Biochemist: How does a nanobody grip a patch made largely of methionines, small nonpolar residues and loop backbone, with a few charges scattered through it? That is the problem on this biotin/lipoyl-binding carrier protein from Micrococcaceae.

The target sequence is: MAETIAADMGANVWKILVAPGDKVEEDDVFMILEAMKMEIPVTAEDSGTVLSIDVAEGDVVAPGQALIQFESE

The starting nanobody is: QVQLVESGGGLVQAGGSLRLSCAASGYTDSINAMGWFRQAPGKEREGVAAMFFLSGRTLYADSVKGRFTISRDKGKNTVYLQMDSLKPEDTATYYCAARILDPGYNLHEQWGQGTQVTVSS

The two are predicted to dock like this:
Amino acid sequence: MAETIAADMGANVWKILVAPGDKVEEDDVFMILEAMKMEIPVTAEDSGTVLSIDVAEGDVVAPGQALIQFESE
Amino acid sequence: QVQLVESGGGLVQAGGSLRLSCAASGYTDSINAMGWFRQAPGKEREGVAAMFFLSGRTLYADSVKGRFTISRDKGKNTVYLQMDSLKPEDTATYYCAARILDPGYNLHEQWGQGTQVTVSS
């Protein structure tokens, strides 16, 4: 099942830890965002495969902005 | 504009508890996260706890996990920091901050003036 992983707050993209085609397990970290001087992990809720990455390190993202297209299962 | 007012600081003996409050007022619909930060003299400001309003997700610094709890009063745009099992090393000025998306799509942070927490041994 394809799904969009989106930001839950406004933040900077600090580190992207995955690439398209990567397989991940539940709780693996896709990327780390930064806001309010805090590191904010974006994690997988299910195992699956990264389809694409919609942002780059250094980008500013808004709440609800797409980060990653993900195929769960 | 958003204004943040902290309260609840004070002097407490080690092992004691305090509850900090941060009340947000003004254009509060634009707030998408709030958090607590602290700075001791001669140290850098560090994050303590945060709450993300879209998801309800919380984060804590490792040094406070299990001792501090962030919570929110939905009706008041007020966040709280319950601080239990306080240690002298928790002594600091505690600041509330909010992450704000203004009309015109500008993201910024608003900070409170801070409240002093002193933990005596």
């Amino acid at each position: 099942m394809a799904e969009t992983i989106a930001a839950d707050m406004g933040a900077n993209v600090w580190k992207i830890l995955v690439a398209p085609g990567d397989k991940v397990e539940e709780d693996d970290v896709f990327m780390i965002l930064e806001a309010m001087k805090m590191e904010i992990p974006v994690t997988a809720e299910d195992s699956g495969t990264v389809l694409s990455i919609d942002v780059a390190e250094g980008d500013v993202v808004a709440p609800g902005q797409a980060l990653i297209q993900f195929e769960s299962e | 504009q958003v204004q943040l007012v902290e309260s609840g600081g004070g002097l407490v003996q080690a092992g004691g508890s305090l509850r900090l409050s941060c009340a947000a007022s003004g254009y509060t619909d634009s707030i998408n996260a709030m958090g607590w930060f602290r700075q001791a003299p001669g140290k850098e400001r560090e994050g303590v706890a945060a709450m993300f309003f879209l998801s309800g997700r919380t984060l804590y610094a490792d040094s406070v996990k299990g001792r501090f709890t962030i919570s929110r009063d939905k009706g008041k745009n007020t966040v709280y920091l319950q601080m239990d099992s306080l240690k002298p090393e928790d002594t600091a000025t505690y600041y509330c901050a909010a992450r704000i998306l203004d009309p015109g799509y500008n993201l910024h942070e608003q900070w409170g003036q801070g409240t002093q927490v002193t933990v005596s041994s």

Structural biologist: Every structure and binding change here comes from a computational model, not from observation. Numbering runs sequentially along each chain, with no antibody scheme. The starting nanobody has no reliable predicted placement on the target.

Biochemist: Is there any binding benefit from L54F, in the binder's CDR2?

Structural biologist: None. It's a predicted liability. A flat aromatic ring replaces a branched side chain, but the docking is uncertain with either, so no contact can explain the drop.

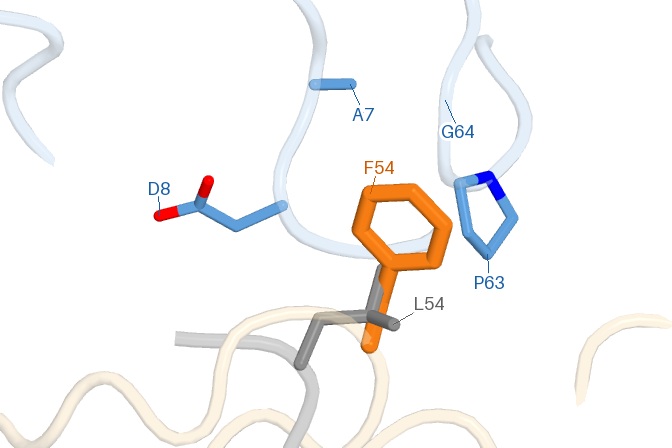
L54F beside target A7, D8, P63 and G64, with the old side chain gray, the new one orange and target residues blue. In every panel, a dashed line is a polar contact in that particular model; the text follows the consensus of the predictions, so the two can differ.

Biochemist: True or false: L54W would outperform the starting design.

Structural biologist: False, it is predicted to underperform. The larger ring also leaves the placement unresolved, so there is no trustworthy interface to interpret. The starting sequence stays.

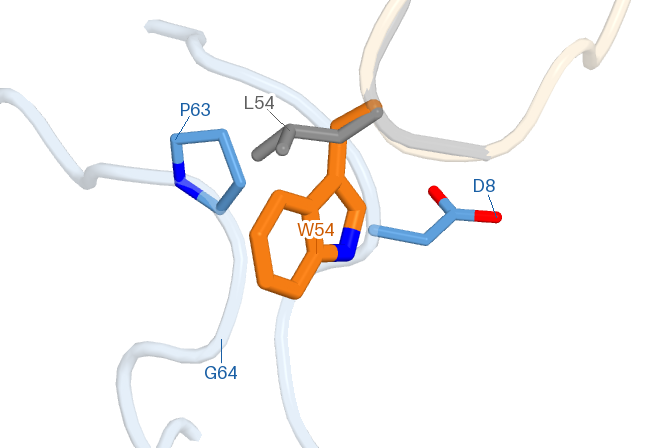
L54W near target D8, P63 and G64, with the old binder laid onto the new pose.

Biochemist: Does R99E, in CDR3, help or hurt?

Structural biologist: It helps predicted binding greatly. With arginine the nanobody has no settled position. With glutamate it docks, and E99 lies against target A35 and M36 and hydrogen-bonds to the M36 backbone. I infer that a shorter side chain able to accept a hydrogen bond suits this loop better than a long, positive donor. This mutant becomes the best design so far.

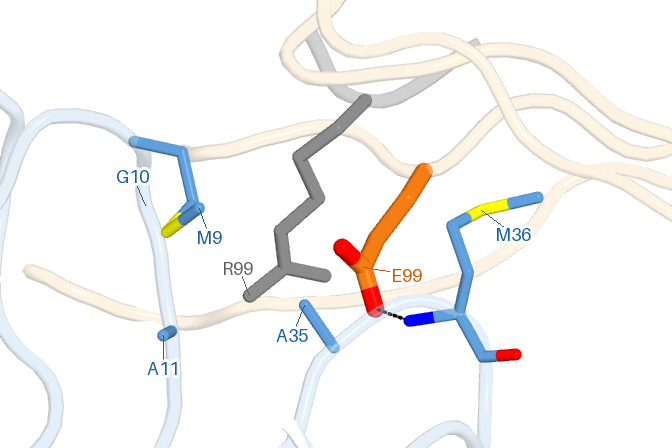
R99E with target M9, G10, A11, A35 and M36.

Biochemist: How would you classify binding with Y105N, also in CDR3: increased, decreased or unchanged?

Structural biologist: Essentially unchanged in the model. The tyrosine covers target V60, V61 and A62. Asparagine touches only V60, but adds a hydrogen bond to its backbone, which may offset the lost nonpolar contact. We keep Y105.

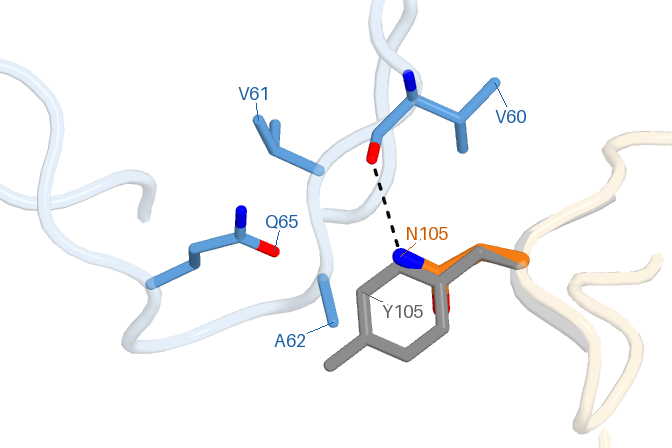
Y105N with target V60, V61, A62 and Q65.

Biochemist: Is anything gained from H108D, further along that loop?

Structural biologist: No predicted benefit, no harm. Neither histidine nor aspartate makes lasting contact with the target. Binder E99 now sits near the like charge of target E34, without an evident net cost. H108 stays.

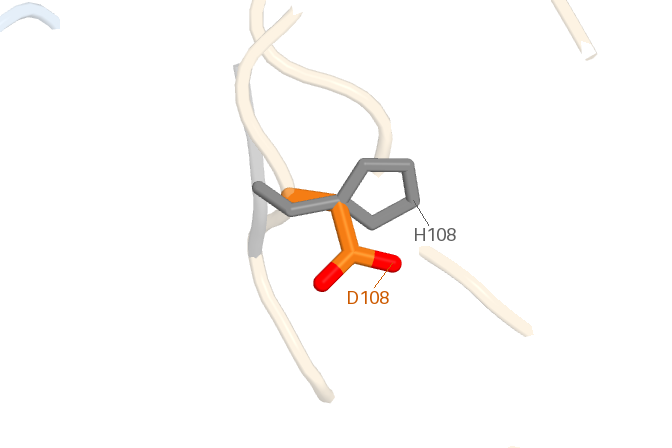
H108D, with no target residue close enough to be drawn.

Biochemist: True or false: E99W would beat the best design so far.

Structural biologist: False, it is predicted to do far worse. The glutamate's contacts with target A35 and M36, including the backbone hydrogen bond, give way to an uncertain docking. Like arginine, tryptophan is bulky and has no side-chain acceptor, so either size or hydrogen bonding could be the reason. We retain E99.

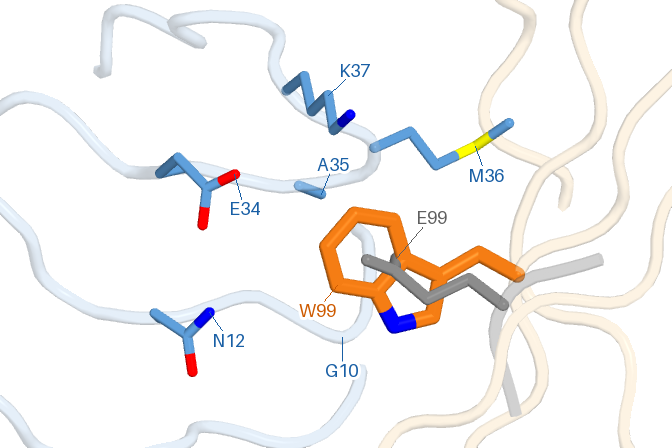
E99W with target G10, N12, E34, A35, M36 and K37.

Biochemist: With E99 in place, does L54F help or hurt?

Structural biologist: It helps in this prediction. Leucine and phenylalanine both rest on target P63, and the new contacts appear elsewhere: binder A50 meets target M38, and binder S55 hydrogen-bonds to the backbone of target D8. The ring may seat CDR2 a little differently. This mutation was unfavorable in the starting design, so a result without a settled docking may not transfer. F54 joins E99 in the best design so far.

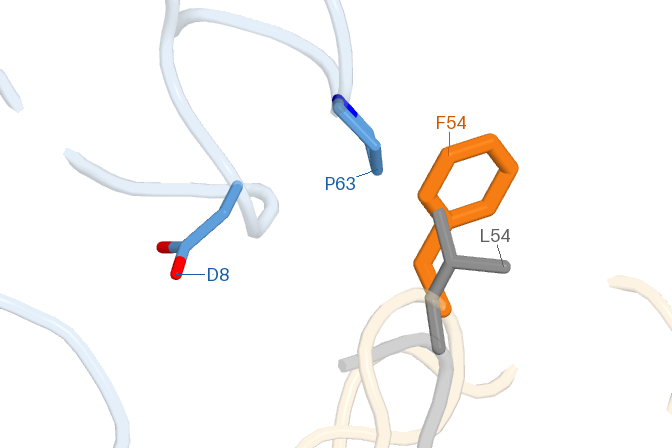
L54F with target D8 and P63.

Biochemist: Is binding increased, decreased or unchanged by A33W, in CDR1?

Structural biologist: Sharply decreased, by the model's estimate. The alanine's methyl group touches target M36, whereas with tryptophan the nanobody can no longer be placed reliably. There is probably too little room for a large ring beside that methionine. A33 remains.

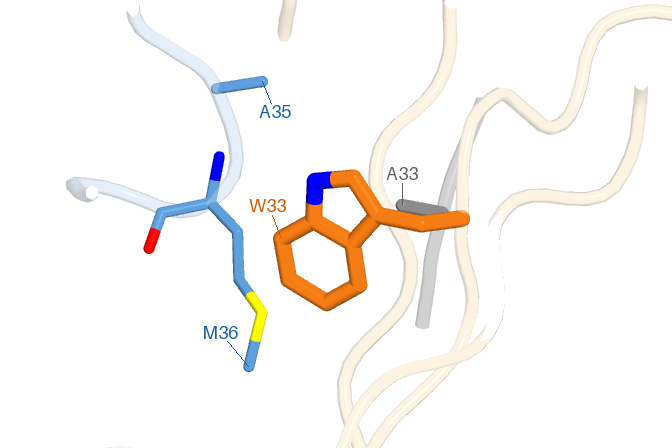
A33W with target A35 and M36.

Biochemist: Does E109L, in CDR3, bring any binding benefit?

Structural biologist: Yes, a predicted benefit. The glutamate forms a salt bridge with target K37, and leucine trades it for nonpolar contact with the same residue. Lysine has a hydrocarbon stretch beneath its charged tip. Covering that may be worth more than an ion pair whose partners must give up water to meet. The best design so far now carries R99E, L54F and E109L.

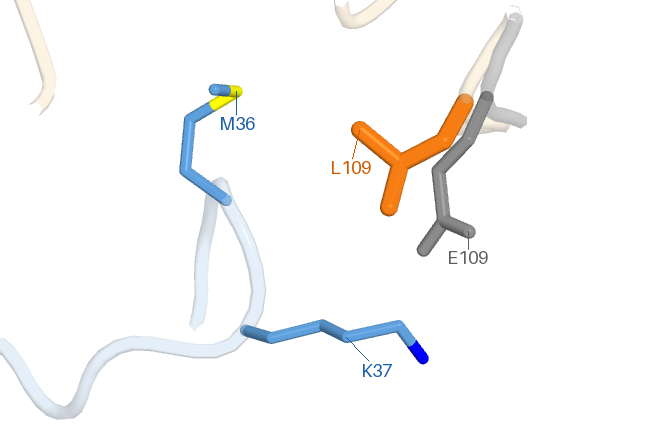
E109L with target M36 and K37.

Biochemist: True or false: adding F54H would improve on that design.

Structural biologist: False, the two are predicted to tie. In this background, binder F54 touches target D8 as well as P63. The smaller, more polar histidine keeps only P63, suggesting that the D8 contact contributes little. F54 stays.

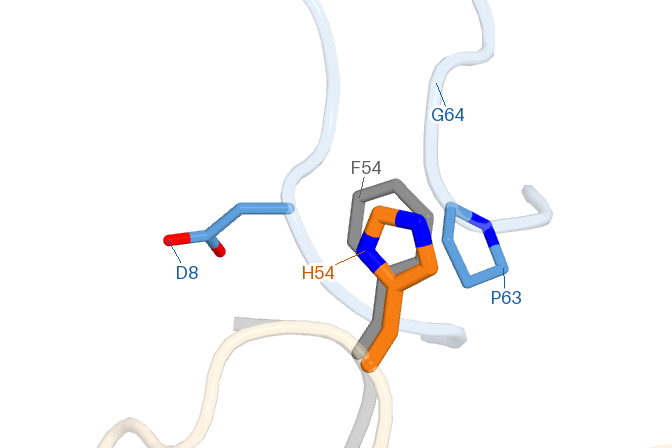
F54H with target D8, P63 and G64.

Biochemist: Does F54Y help or hurt?

Structural biologist: Neither, according to the model. Tyrosine adds a hydroxyl, preserves the contacts with target D8 and P63, and reaches G64 too. Touching more of the target brings no clear gain here, so we keep phenylalanine.

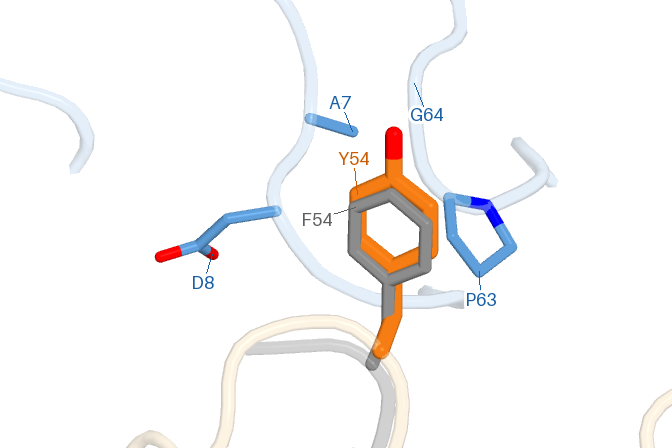
F54Y with target A7, D8, P63 and G64.

Biochemist: Where does Y105R leave binding: increased, decreased or unchanged?

Structural biologist: Predicted binding is about unchanged. Here the tyrosine lies on target V60 and A62. Arginine gives up A62, stays against V60, and hydrogen-bonds to both the V60 backbone and Q65. As with asparagine, polar bonds seem to compensate for lost ring contact, and V60 is the partner common to them all. Y105 is retained.

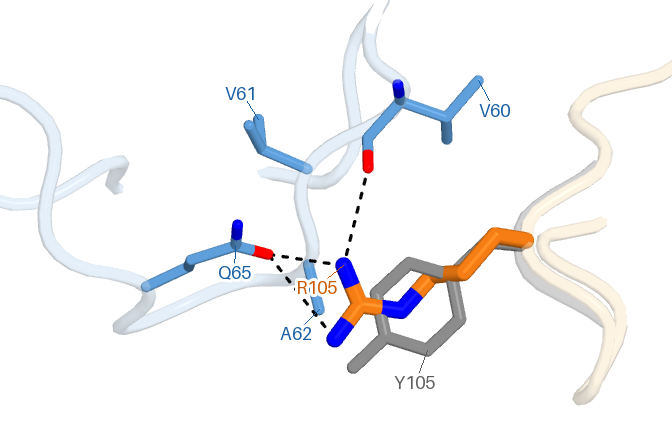
Y105R with target V60, V61, A62 and Q65.

Biochemist: Any benefit from F54E?

Structural biologist: No benefit and no harm are predicted. Glutamate still touches target P63 but loses D8, and binder S55 loses its hydrogen bond to the D8 backbone. So neither a ring nor that bond appears essential. Leucine also touches P63, and the contacts don't explain why it fares worse than phenylalanine when glutamate doesn't. F54 stays.

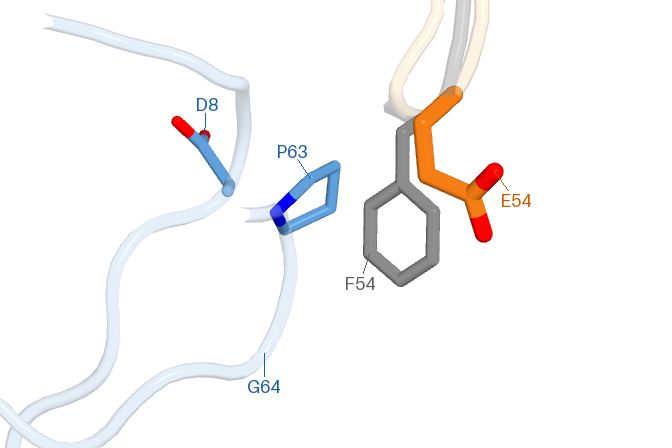
F54E with target D8, P63 and G64.

Biochemist: True or false: F52L, also in CDR2, would outperform the best design so far.

Structural biologist: False, it is expected to underperform. The phenylalanine spans target M9, A35, M36 and I40, while leucine reaches only M9. The bond from binder S55 to the D8 backbone goes too, but F54E loses that without penalty. The likelier cause is that leucine underfills a nonpolar patch where flexible methionines can fit around a broad ring. We keep F52.

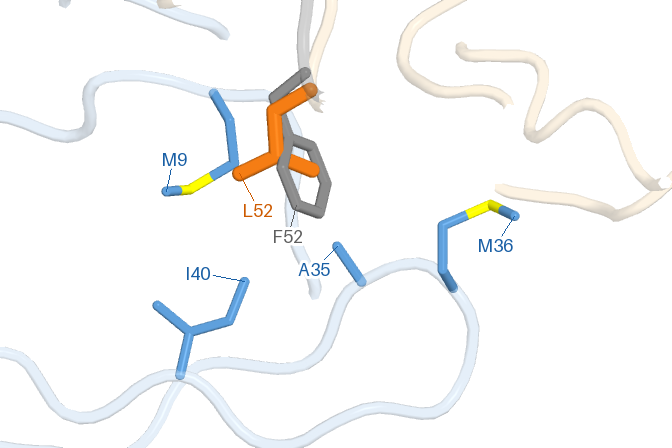
F52L with target M9, A35, M36 and I40.

Biochemist: Would N106Y, in CDR3, help or hurt?

Structural biologist: Neither, as modelled. The asparagine has no persistent target contact, and tyrosine only grazes target V60, while neighboring binder Y105 picks up V61. These additions seem too peripheral to matter, and N106 stays.

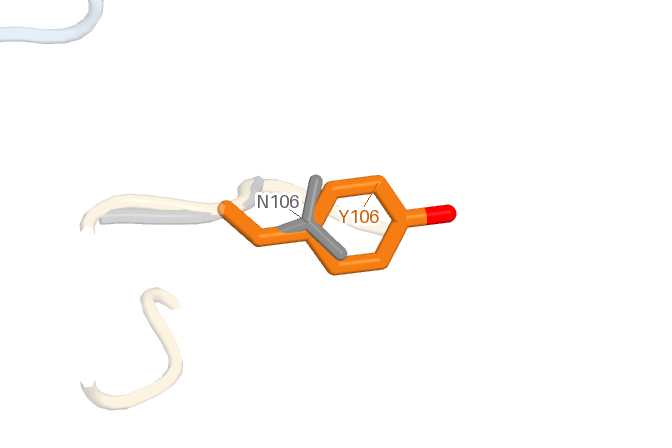
N106Y, with no target residue close enough to be drawn.

Biochemist: And L107G, next door: increased, decreased or unchanged?

Structural biologist: Predicted binding is greatly decreased. The leucine nestles against target A11 and V60, and glycine holds neither. The effect spreads: binder Y105 loses V60 and A62, and binder L101 shifts from target A62 to G10. I infer that L107 both covers nonpolar surface and braces CDR3, though glycine's backbone flexibility could contribute. L107 is kept.

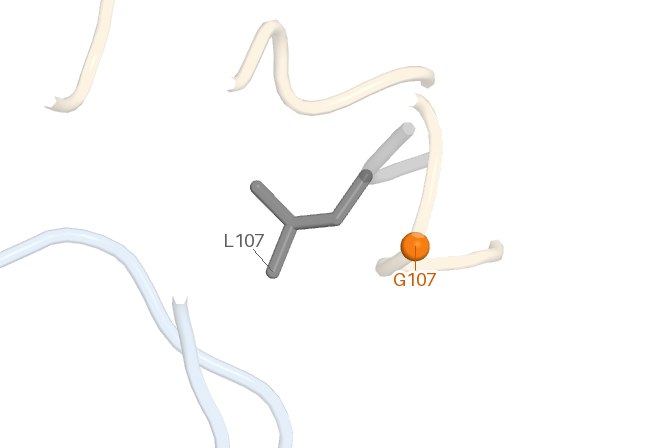
L107G, with the old binder laid onto the new pose and no target residue close enough to be drawn.

Biochemist: Which design comes out best overall?

Structural biologist: The one carrying L54F, R99E and E109L. Its predicted binding is far better than the start's, and its interface is modelled with confidence.

Its sequence is: QVQLVESGGGLVQAGGSLRLSCAASGYTDSINAMGWFRQAPGKEREGVAAMFFFSGRTLYADSVKGRFTISRDKGKNTVYLQMDSLKPEDTATYYCAAEILDPGYNLHLQWGQGTQVTVSS

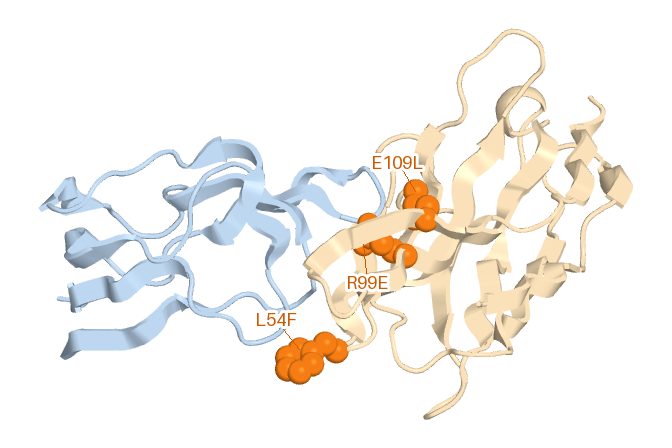
The whole final complex, with the target pale blue, the binder pale orange and the side chains that differ from the start as orange spheres.

Biochemist: So what does this target want from a binder?

Structural biologist: The predictions favor close nonpolar coverage with a well-placed backbone hydrogen bond. Around target M36, that means glutamate at binder 99 to engage the backbone, a small residue at 33, and a broad ring at 52 bridging to target M9, A35 and I40. Binder L107 supplies the nonpolar bulk against target A11 and V60, and at 109 leucine is preferred to glutamate against target K37.

Other modelled contacts are untested by mutation: binder N32 hydrogen-bonds to the target G10 backbone, binder R57 forms a salt bridge with target D8, and binder F37, A50 and L59 line the stretch from target M36 to I40.

There is more freedom at binder 54, where phenylalanine beats leucine but histidine, tyrosine and glutamate do about as well as phenylalanine. Position 105 accepts tyrosine, asparagine or arginine against target V60, and the mutations at 106 and 108 make little difference. The predictions argue against arginine or tryptophan at 99, tryptophan at 33, shrinking F52 to leucine, and stripping the side chain from L107.